Side-chain swaps in an antibody Fv designed against MntR

The binder covered a helical surface of the transcriptional regulator MntR from Caldisericota, where aliphatic and aromatic side chains lay among many acidic and basic ones.

Target sequence: MQYTKSIEDYLEAIFVVREQKGYVRVKDIADLLNVKLPSVTEIIKKMQESGLIEHTPYGEIKLTEIGENVGRNVWQKHKALYEFLKDYLKVDDDTAFKEACLIEHSVSQDTIEKLKEFLKNLEEK

Starting Fv: VH: QVQLVQSGAEVKKPGASVKVSCKASGYDFKLYNINWMRQAPGQGLEWMGWIFANSGITKYADKFQGRVTFTLDTSISTAYMELSRLRSDDTAVYYCARNHWKMFYPDYWGQGTLVTVSS VL: DVVMTQSPLSLPVTLGQPASISCRSSQSLVDSDGDTLLHWYLQKPGQSPQLLIYKGSNRFSGVPDRFSGSGSGTDFTLKISRVEAEDVGVYYCMQTRHPPYTFGQGTKLEIK

Backbone model:
Amino acid sequence: MQYTKSIEDYLEAIFVVREQKGYVRVKDIADLLNVKLPSVTEIIKKMQESGLIEHTPYGEIKLTEIGENVGRNVWQKHKALYEFLKDYLKVDDDTAFKEACLIEHSVSQDTIEKLKEFLKNLEEK
Amino acid sequence: QVQLVQSGAEVKKPGASVKVSCKASGYDFKLYNINWMRQAPGQGLEWMGWIFANSGITKYADKFQGRVTFTLDTSISTAYMELSRLRSDDTAVYYCARNHWKMFYPDYWGQGTLVTVSS
Amino acid sequence: DVVMTQSPLSLPVTLGQPASISCRSSQSLVDSDGDTLLHWYLQKPGQSPQLLIYKGSNRFSGVPDRFSGSGSGTDFTLKISRVEAEDVGVYYCMQTRHPPYTFGQGTKLEIK
Repeated sequence: MQYTKSIEDYLEAIFVVREQKGYVRVKDIADLLNVKLPSVTEIIKKMQESGLIEHTPYGEIKLTEIGENVGRNVWQKHKALYEFLKDYLKVDDDTAFKEACLIEHSVSQDTIEKLKEFLKNLEEK
Repeated sequence: QVQLVQSGAEVKKPGASVKVSCKASGYDFKLYNINWMRQAPGQGLEWMGWIFANSGITKYADKFQGRVTFTLDTSISTAYMELSRLRSDDTAVYYCARNHWKMFYPDYWGQGTLVTVSS
Repeated sequence: DVVMTQSPLSLPVTLGQPASISCRSSQSLVDSDGDTLLHWYLQKPGQSPQLLIYKGSNRFSGVPDRFSGSGSGTDFTLKISRVEAEDVGVYYCMQTRHPPYTFGQGTKLEIK
């Protein structure tokens, strides 16, 4: 199932914030993505209706198994693309980050796995 | 060019508090954690905790819980570390270092701030 | 807390010769994404630490290719293929998998 760039950005943010501090609030995501709370609330409702998260008003956001897989996979893609652009192609840090954020939504997981494998083989030579 | 510039050395008496600043430039401050570490003279490095520059959420090492407070002034891209009830064994160089919120490794460090606690 | 143990703690090396530093963790440093959260730093005399290797084997920007990292799980190695005078200082491994984040004791590299 394919999700929008916006949904993927939100799921990635929720996943990473959970990995870092153990829980996620709507405010954390609004602050991180620099979006207004009404916009975040609207997306949260859509993601909940789609079975990607569980959330009660003023409570924690929790990822479902499907939401967690999407968020983790987008994060994996971002890390691989960012490291490739920055460390191998020597793109400046801000540009590498911004371009990784854009590319990650347009590339398959298989392509990323092959990129990671290719980079590993380069380091071994 | 990424820089973390810390405030100058301080001399304090036991029981006092110290507040060290870490001013960031050359990157989007709110996308990073600021870690605080210290290094006693002739000793190794000790992690004190981090603050997430975007939300102000903190994680403190248990050893410092109750004595250390991390704060931010995002309008000037600055993080602060305040350590209270100072003891002579708090004498150390204090460092800030950043990590991207998506990437969990400190990359650039400040120059360090010597804090000396003596009677 | 994760205990990080480095060896050796003192490493005298002849210029141009290889050097190897070991780091062992008391717990696995692999995250849920399969990344190894073990990093290497060099603190040159009178300076702050600088990142050399992140996530086990990735060279940070500007780090010469004579530096390499390897290992998995709990056992890690930093290698310098040919030591230069500018490599003098104290080397630290750091883990960021399990708060509190912890460092090894340091390995002081000197030219003999």

All structures, and all verdicts on whether a swap strengthened, weakened or maintained binding, were computed rather than measured. Numbering is sequential along each chain and follows no antibody scheme. Binder residues are marked heavy-chain or light-chain; the rest belong to MntR. Each design was built on, and compared with, the current lead, initially the starting Fv.

1. Heavy-chain F52N and F104R replaced a CDR-H2 ring lying against target L32 and a CDR-H3 ring touching V16, E19 and W75. The design ranked far worse and could not be placed reliably on MntR. Lost nonpolar packing was a likely cause, though neither swap was tested alone.

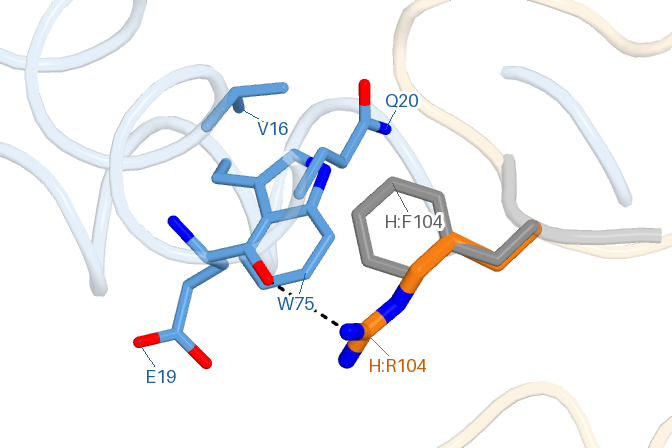
Heavy-chain F104R beside target V16, E19, Q20 and W75, with the old side chain gray, the new one orange and target residues blue. Dashes in these pictures mark polar contacts in a single prediction; the discussion ignores those that don't recur across predictions.

2. Light-chain G56A added a methyl group at a CDR-L2 position with no lasting target contact. It was predicted to be harmless but brought no gain and was not kept. Alanine also stayed clear of MntR, probably explaining the tolerance.

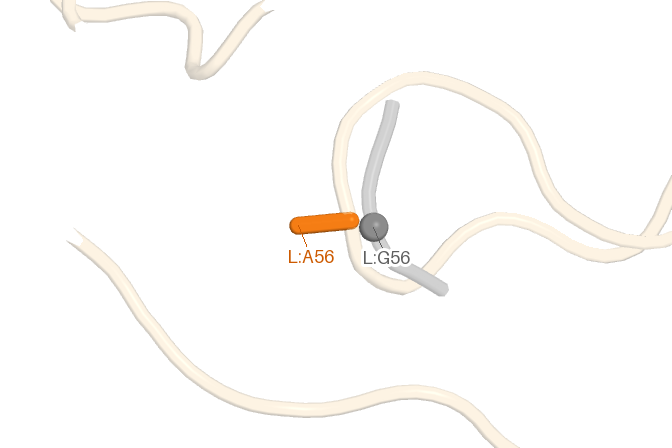
Light-chain G56A, with no target residue near enough to draw.

3. Heavy-chain W101V and M103D altered CDR-H3, where tryptophan had touched target A13, V16 and L32, and methionine K79 and Y82. The modelled interaction became much weaker, with no dependable binding geometry. Shrinking one hydrophobic side chain and charging another plausibly undermined the loop's fit.

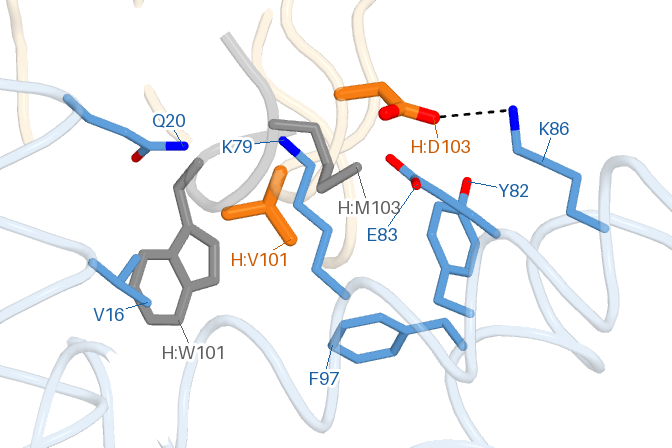
Heavy-chain W101V and M103D near target V16, Q20, K79, Y82 and F97.

4. Heavy-chain I57M changed a CDR-H2 contact with target K21, while heavy-chain M103P changed the contact with K79 and Y82. The pair was predicted to be very harmful, and the complex was too uncertain to interpret. Proline may have distorted the CDR-H3 backbone, but its effect was not isolated.

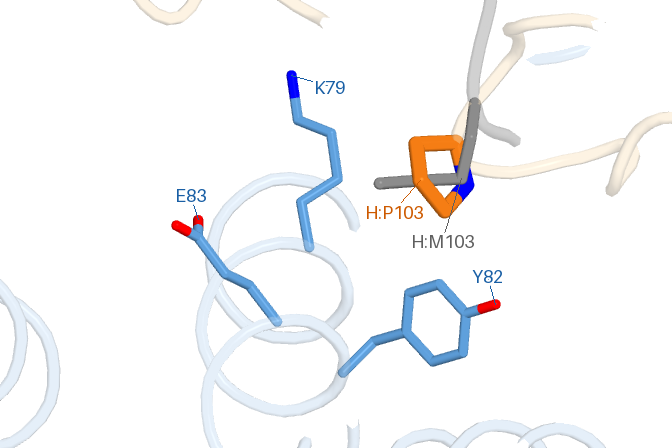
Heavy-chain M103P beside target K79, Y82 and E83.

5. Heavy-chain Y32R and K102R introduced arginines into CDR-H1 and CDR-H3. The tyrosine had hydrogen-bonded to target D93; the lysine had formed a salt bridge with E12, rested against H78 and F97, and made a backbone hydrogen bond to W75. This design ranked far worse. No trustworthy complex emerged, suggesting that arginine's bulkier tip fitted poorly at one or both sites despite their acidic partners.

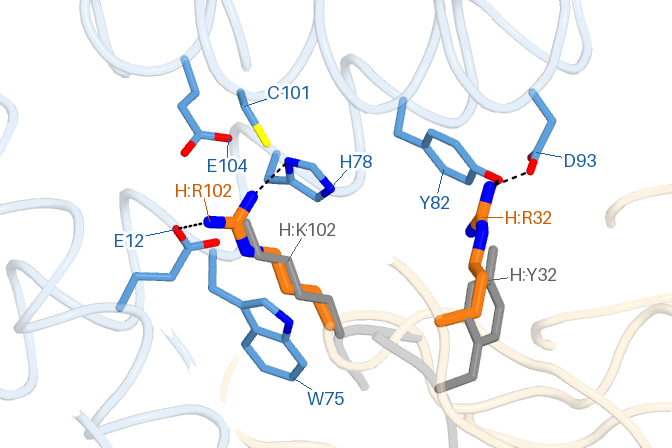
Heavy-chain Y32R and K102R near target E12, W75, H78, D93 and E104.

6. Heavy-chain Y105F and light-chain Y54F each removed a hydroxyl. The former tyrosine, in CDR-H3, had grazed target Y82 and K86; the latter, in the framework, had touched E83 and hydrogen-bonded to D87. The swaps were expected to hurt. Heavy-chain F105 held no stable contact, and light-chain F54 touched D87 without the hydrogen bond, a plausible source of the loss.

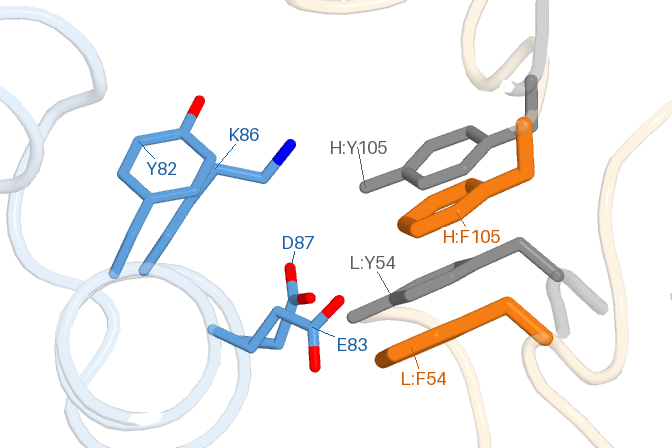
Heavy-chain Y105F and light-chain Y54F near target Y82, E83, K86 and D87.

7. Heavy-chain K102L, made alone, replaced the lysine paired with target E12. The modelled interaction weakened. Leucine preserved the contacts with H78 and F97 and the backbone bond to W75, but lost E12. Although other contacts also shifted, this suggested that the site favored a well-placed positive charge as well as nonpolar packing.

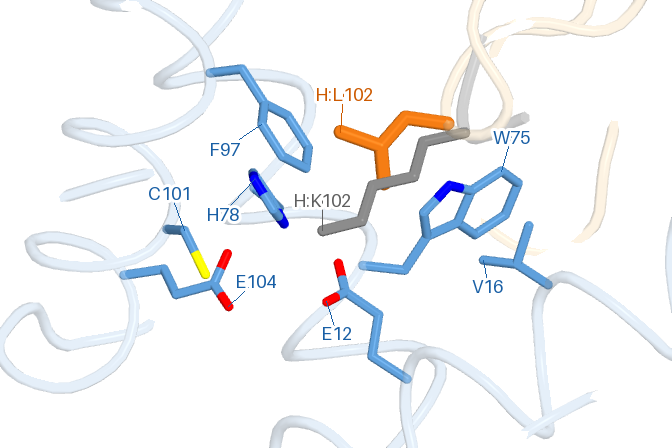
Heavy-chain K102L among target E12, W75, H78, F97 and E104.

8. Heavy-chain F52L and N54K changed CDR-H2, where phenylalanine had leaned on target L32 and asparagine had hydrogen-bonded to the backbone of D31 and L32. The design ranked better and became the current lead. The leucine only brushed L32, while the lysine lay against it. Elsewhere, heavy-chain L31 reached F97 and light-chain Y101 bonded to Q20, although light-chain S32 released E19. The gain may have reflected this broader resettling and could not be assigned to either swap.

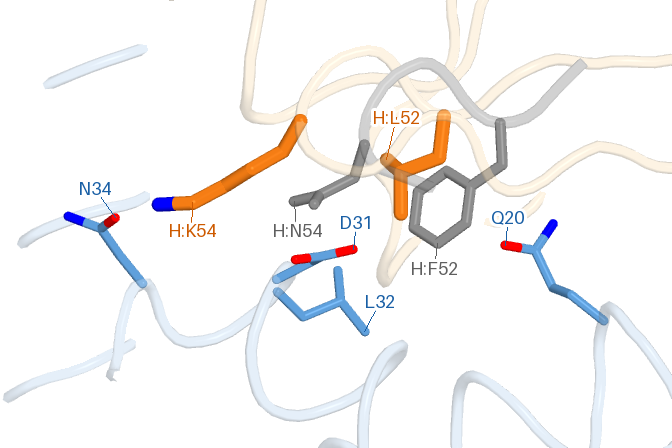
Heavy-chain F52L and N54K near target Q20, D31, L32 and N34.

9. Heavy-chain M103I was paired with light-chain D33V in CDR-L1. The methionine had touched target K79, Y82 and E83; the aspartate had touched R72 and Q76 and formed a salt bridge with K79. The pair was predicted to be helpful and was carried forward. Isoleucine retained K79 and Y82, and valine retained R72 and Q76. These branched, less flexible side chains may have packed well enough to offset the lost salt bridge, especially as light-chain D35 still paired with K79.

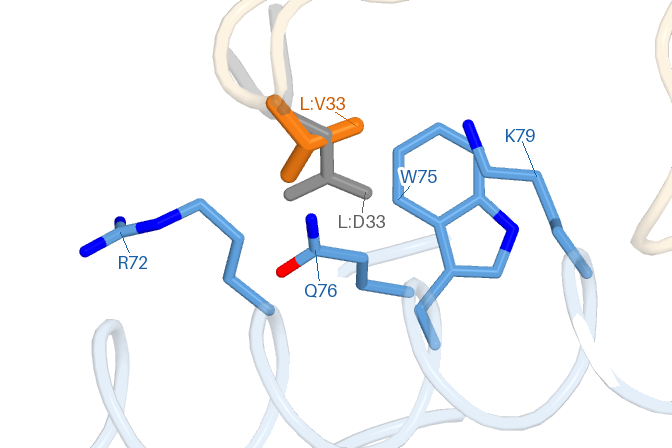
Light-chain D33V beside target R72, W75, Q76 and K79.

10. Heavy-chain F104T removed the ring covering target V16, E19, Q20 and W75, and light-chain Y54Q removed the tyrosine bonded to D87. The result ranked worse than the current lead. Threonine scarcely reached Q20, and glutamine only skimmed K86 and D87, so both seemed too small to replace the aromatics.

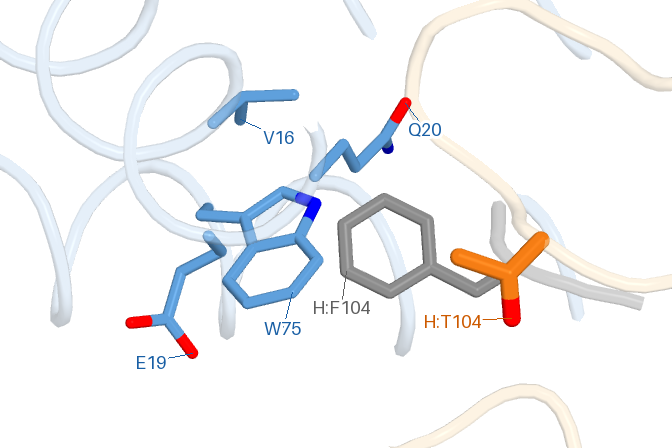
Heavy-chain F104T beside target V16, E19, Q20 and W75.

11. Heavy-chain Y32F deleted the hydroxyl bonded to target D93, and heavy-chain F104P replaced the ring spanning V16, E19, Q20 and W75. Together they were expected to hurt badly. The new phenylalanine hardly met D93, and proline kept only W75. Contacts gained elsewhere apparently could not repay the lost hydrogen bond and packing.

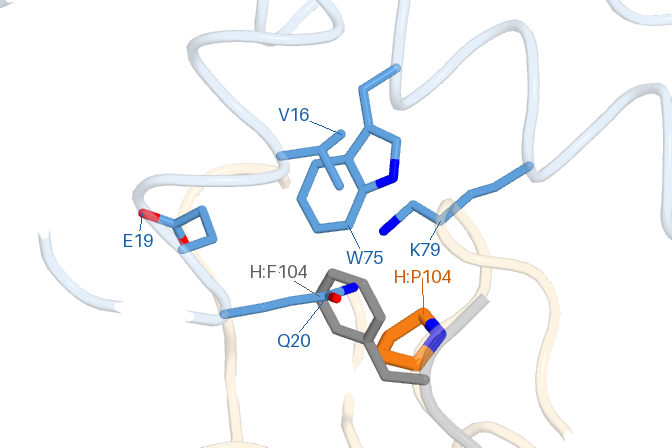
Heavy-chain F104P near target V16, E19, Q20, W75 and K79.

12. Heavy-chain K54W replaced a lysine that touched target L32 and bonded to its backbone; heavy-chain Y105L replaced a tyrosine without a persistent partner. The modelled interaction grew far weaker. Tryptophan spread across V17, D28 and L32, but the backbone bond and neighboring CDR-H2 contacts disappeared, while leucine remained off the target. The bulky indole may have displaced its loop, or the tyrosine may have supported CDR-H3 internally.

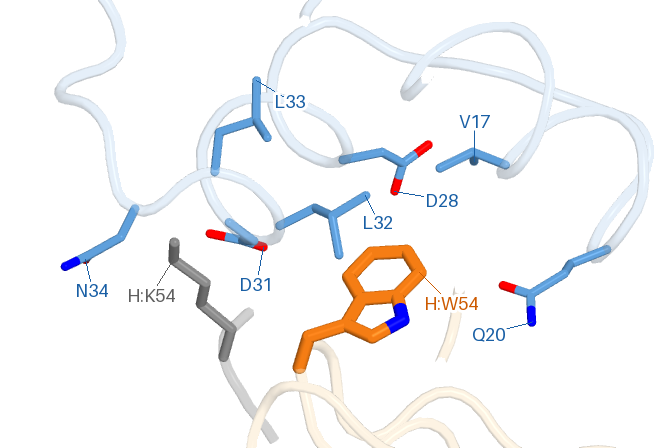
Heavy-chain K54W near target V17, D28, D31 and L32.

13. Heavy-chain S55D changed a CDR-H2 serine resting on target D31, and light-chain Y54N changed the tyrosine bonded to D87. The design ranked far worse. The new aspartate remained against D31, while asparagine lost D87 and merely grazed E83. Adjacent negative charges and the missing hydrogen bond could both have contributed.

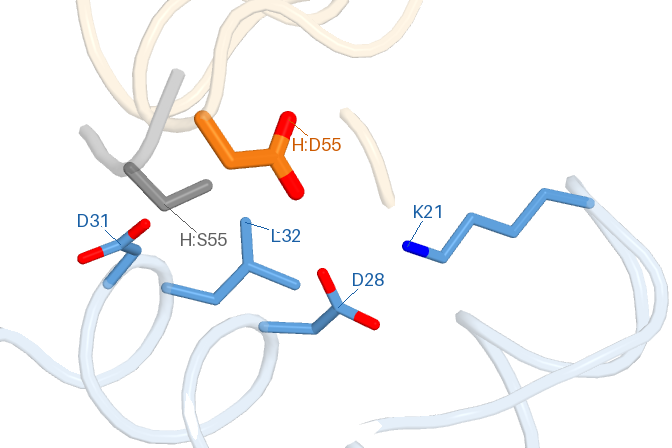
Heavy-chain S55D near target K21, D28, D31 and L32.

14. Heavy-chain I103L altered the residue touching target K79 and Y82, and light-chain D35N neutralized a CDR-L1 salt-bridge partner of K79. These conservative swaps were predicted to be severely harmful, leaving no credible binding arrangement. With light-chain D33 already gone, losing another acid near K79 may have been costly, although leucine's different branching could also have mattered.

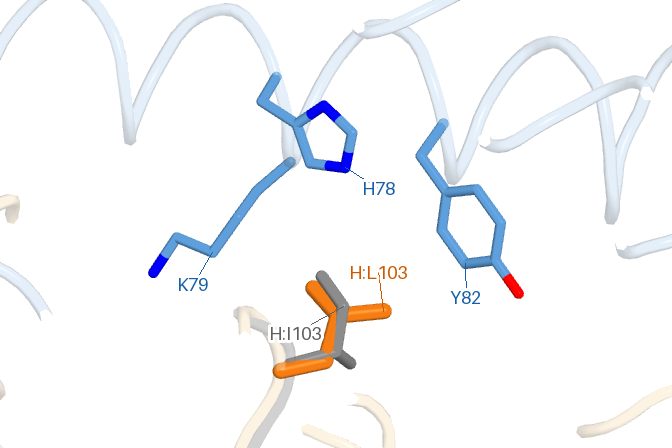
Heavy-chain I103L beside target H78, K79 and Y82.

15. Heavy-chain W101N and K102F replaced the tryptophan contacting target A13, V16, L32 and F97 and the lysine bridging E12 and E104. The modelled interaction weakened sharply, and the Fv's placement became uncertain. The loop probably could not spare both its large hydrophobic anchor and its charge pairing.

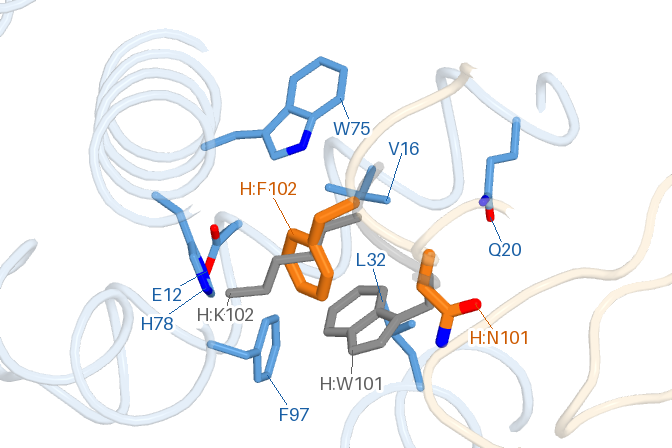
Heavy-chain W101N and K102F near target E12, V16, L32, H78 and F97.

16. Heavy-chain H100L replaced a CDR-H3 histidine that lay against target Y82 and F97 and hydrogen-bonded to Y82 and D93. The swap was expected to help and entered the current lead. Leucine kept both aromatic contacts without the hydrogen bonds. Nearby, heavy-chain L31 gained D94 and K98, and heavy-chain Y32 switched its bond from D93 to D94. A nonpolar side chain apparently suited this aromatic patch better.

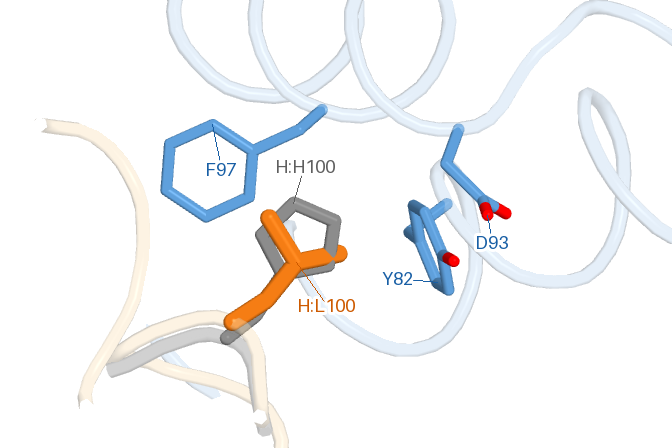
Heavy-chain H100L beside target Y82, D93 and F97.

17. Heavy-chain L52H and T58L changed CDR-H2 residues that, respectively, touched target L32 and skimmed K21. The design ranked about level with the current lead and was not adopted. Both new residues made only glancing contact, and neighboring contacts with K21 and Q20 were lost. The contacts did not explain why this cost so little.

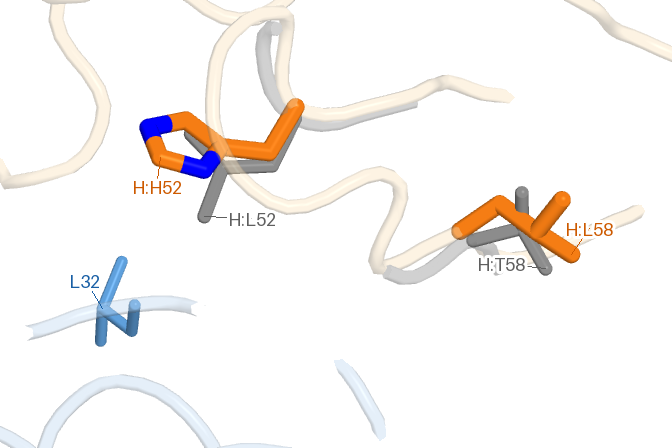
Heavy-chain L52H and T58L with target L32.

Design 16 was the best overall and ranked far better than the starting Fv, with a confidently predicted interface. It carried heavy-chain F52L, N54K, H100L and M103I, plus light-chain D33V.

Final Fv: VH: QVQLVQSGAEVKKPGASVKVSCKASGYDFKLYNINWMRQAPGQGLEWMGWILAKSGITKYADKFQGRVTFTLDTSISTAYMELSRLRSDDTAVYYCARNLWKIFYPDYWGQGTLVTVSS VL: DVVMTQSPLSLPVTLGQPASISCRSSQSLVDSVGDTLLHWYLQKPGQSPQLLIYKGSNRFSGVPDRFSGSGSGTDFTLKISRVEAEDVGVYYCMQTRHPPYTFGQGTKLEIK

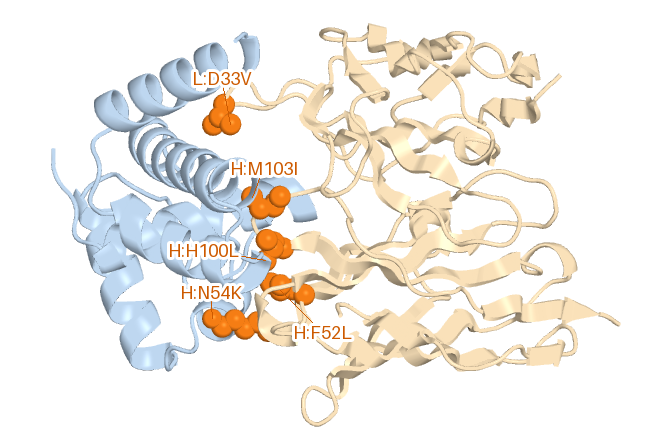
The final complex, with MntR pale blue, the binder pale orange and side chains differing from the start as orange spheres.

The predictions favored a largely hydrophobic CDR-H3 surrounding a lysine. Heavy-chain L100 and I103 supplied aliphatic packing around target Y82, heavy-chain W101 and F104 laid large aromatic rings around V16, and heavy-chain K102 paired with E12 and E104. At the rim, favored designs kept the hydrogen-bonding hydroxyls of heavy-chain Y32 and light-chain Y54 against target aspartates, and the acid of light-chain D35 against K79. They also accommodated a slender lysine at heavy-chain 54 and a small branched residue at light-chain 33.

The predictions disfavored designs that shrank the CDR-H3 aromatics, put proline in that loop, replaced its lysine or stripped those polar rim contacts, as well as those with tryptophan at heavy-chain 54 or an acid facing target D31. Because most swaps came in pairs, the preferences for heavy-chain L100 and K102 had the most direct support.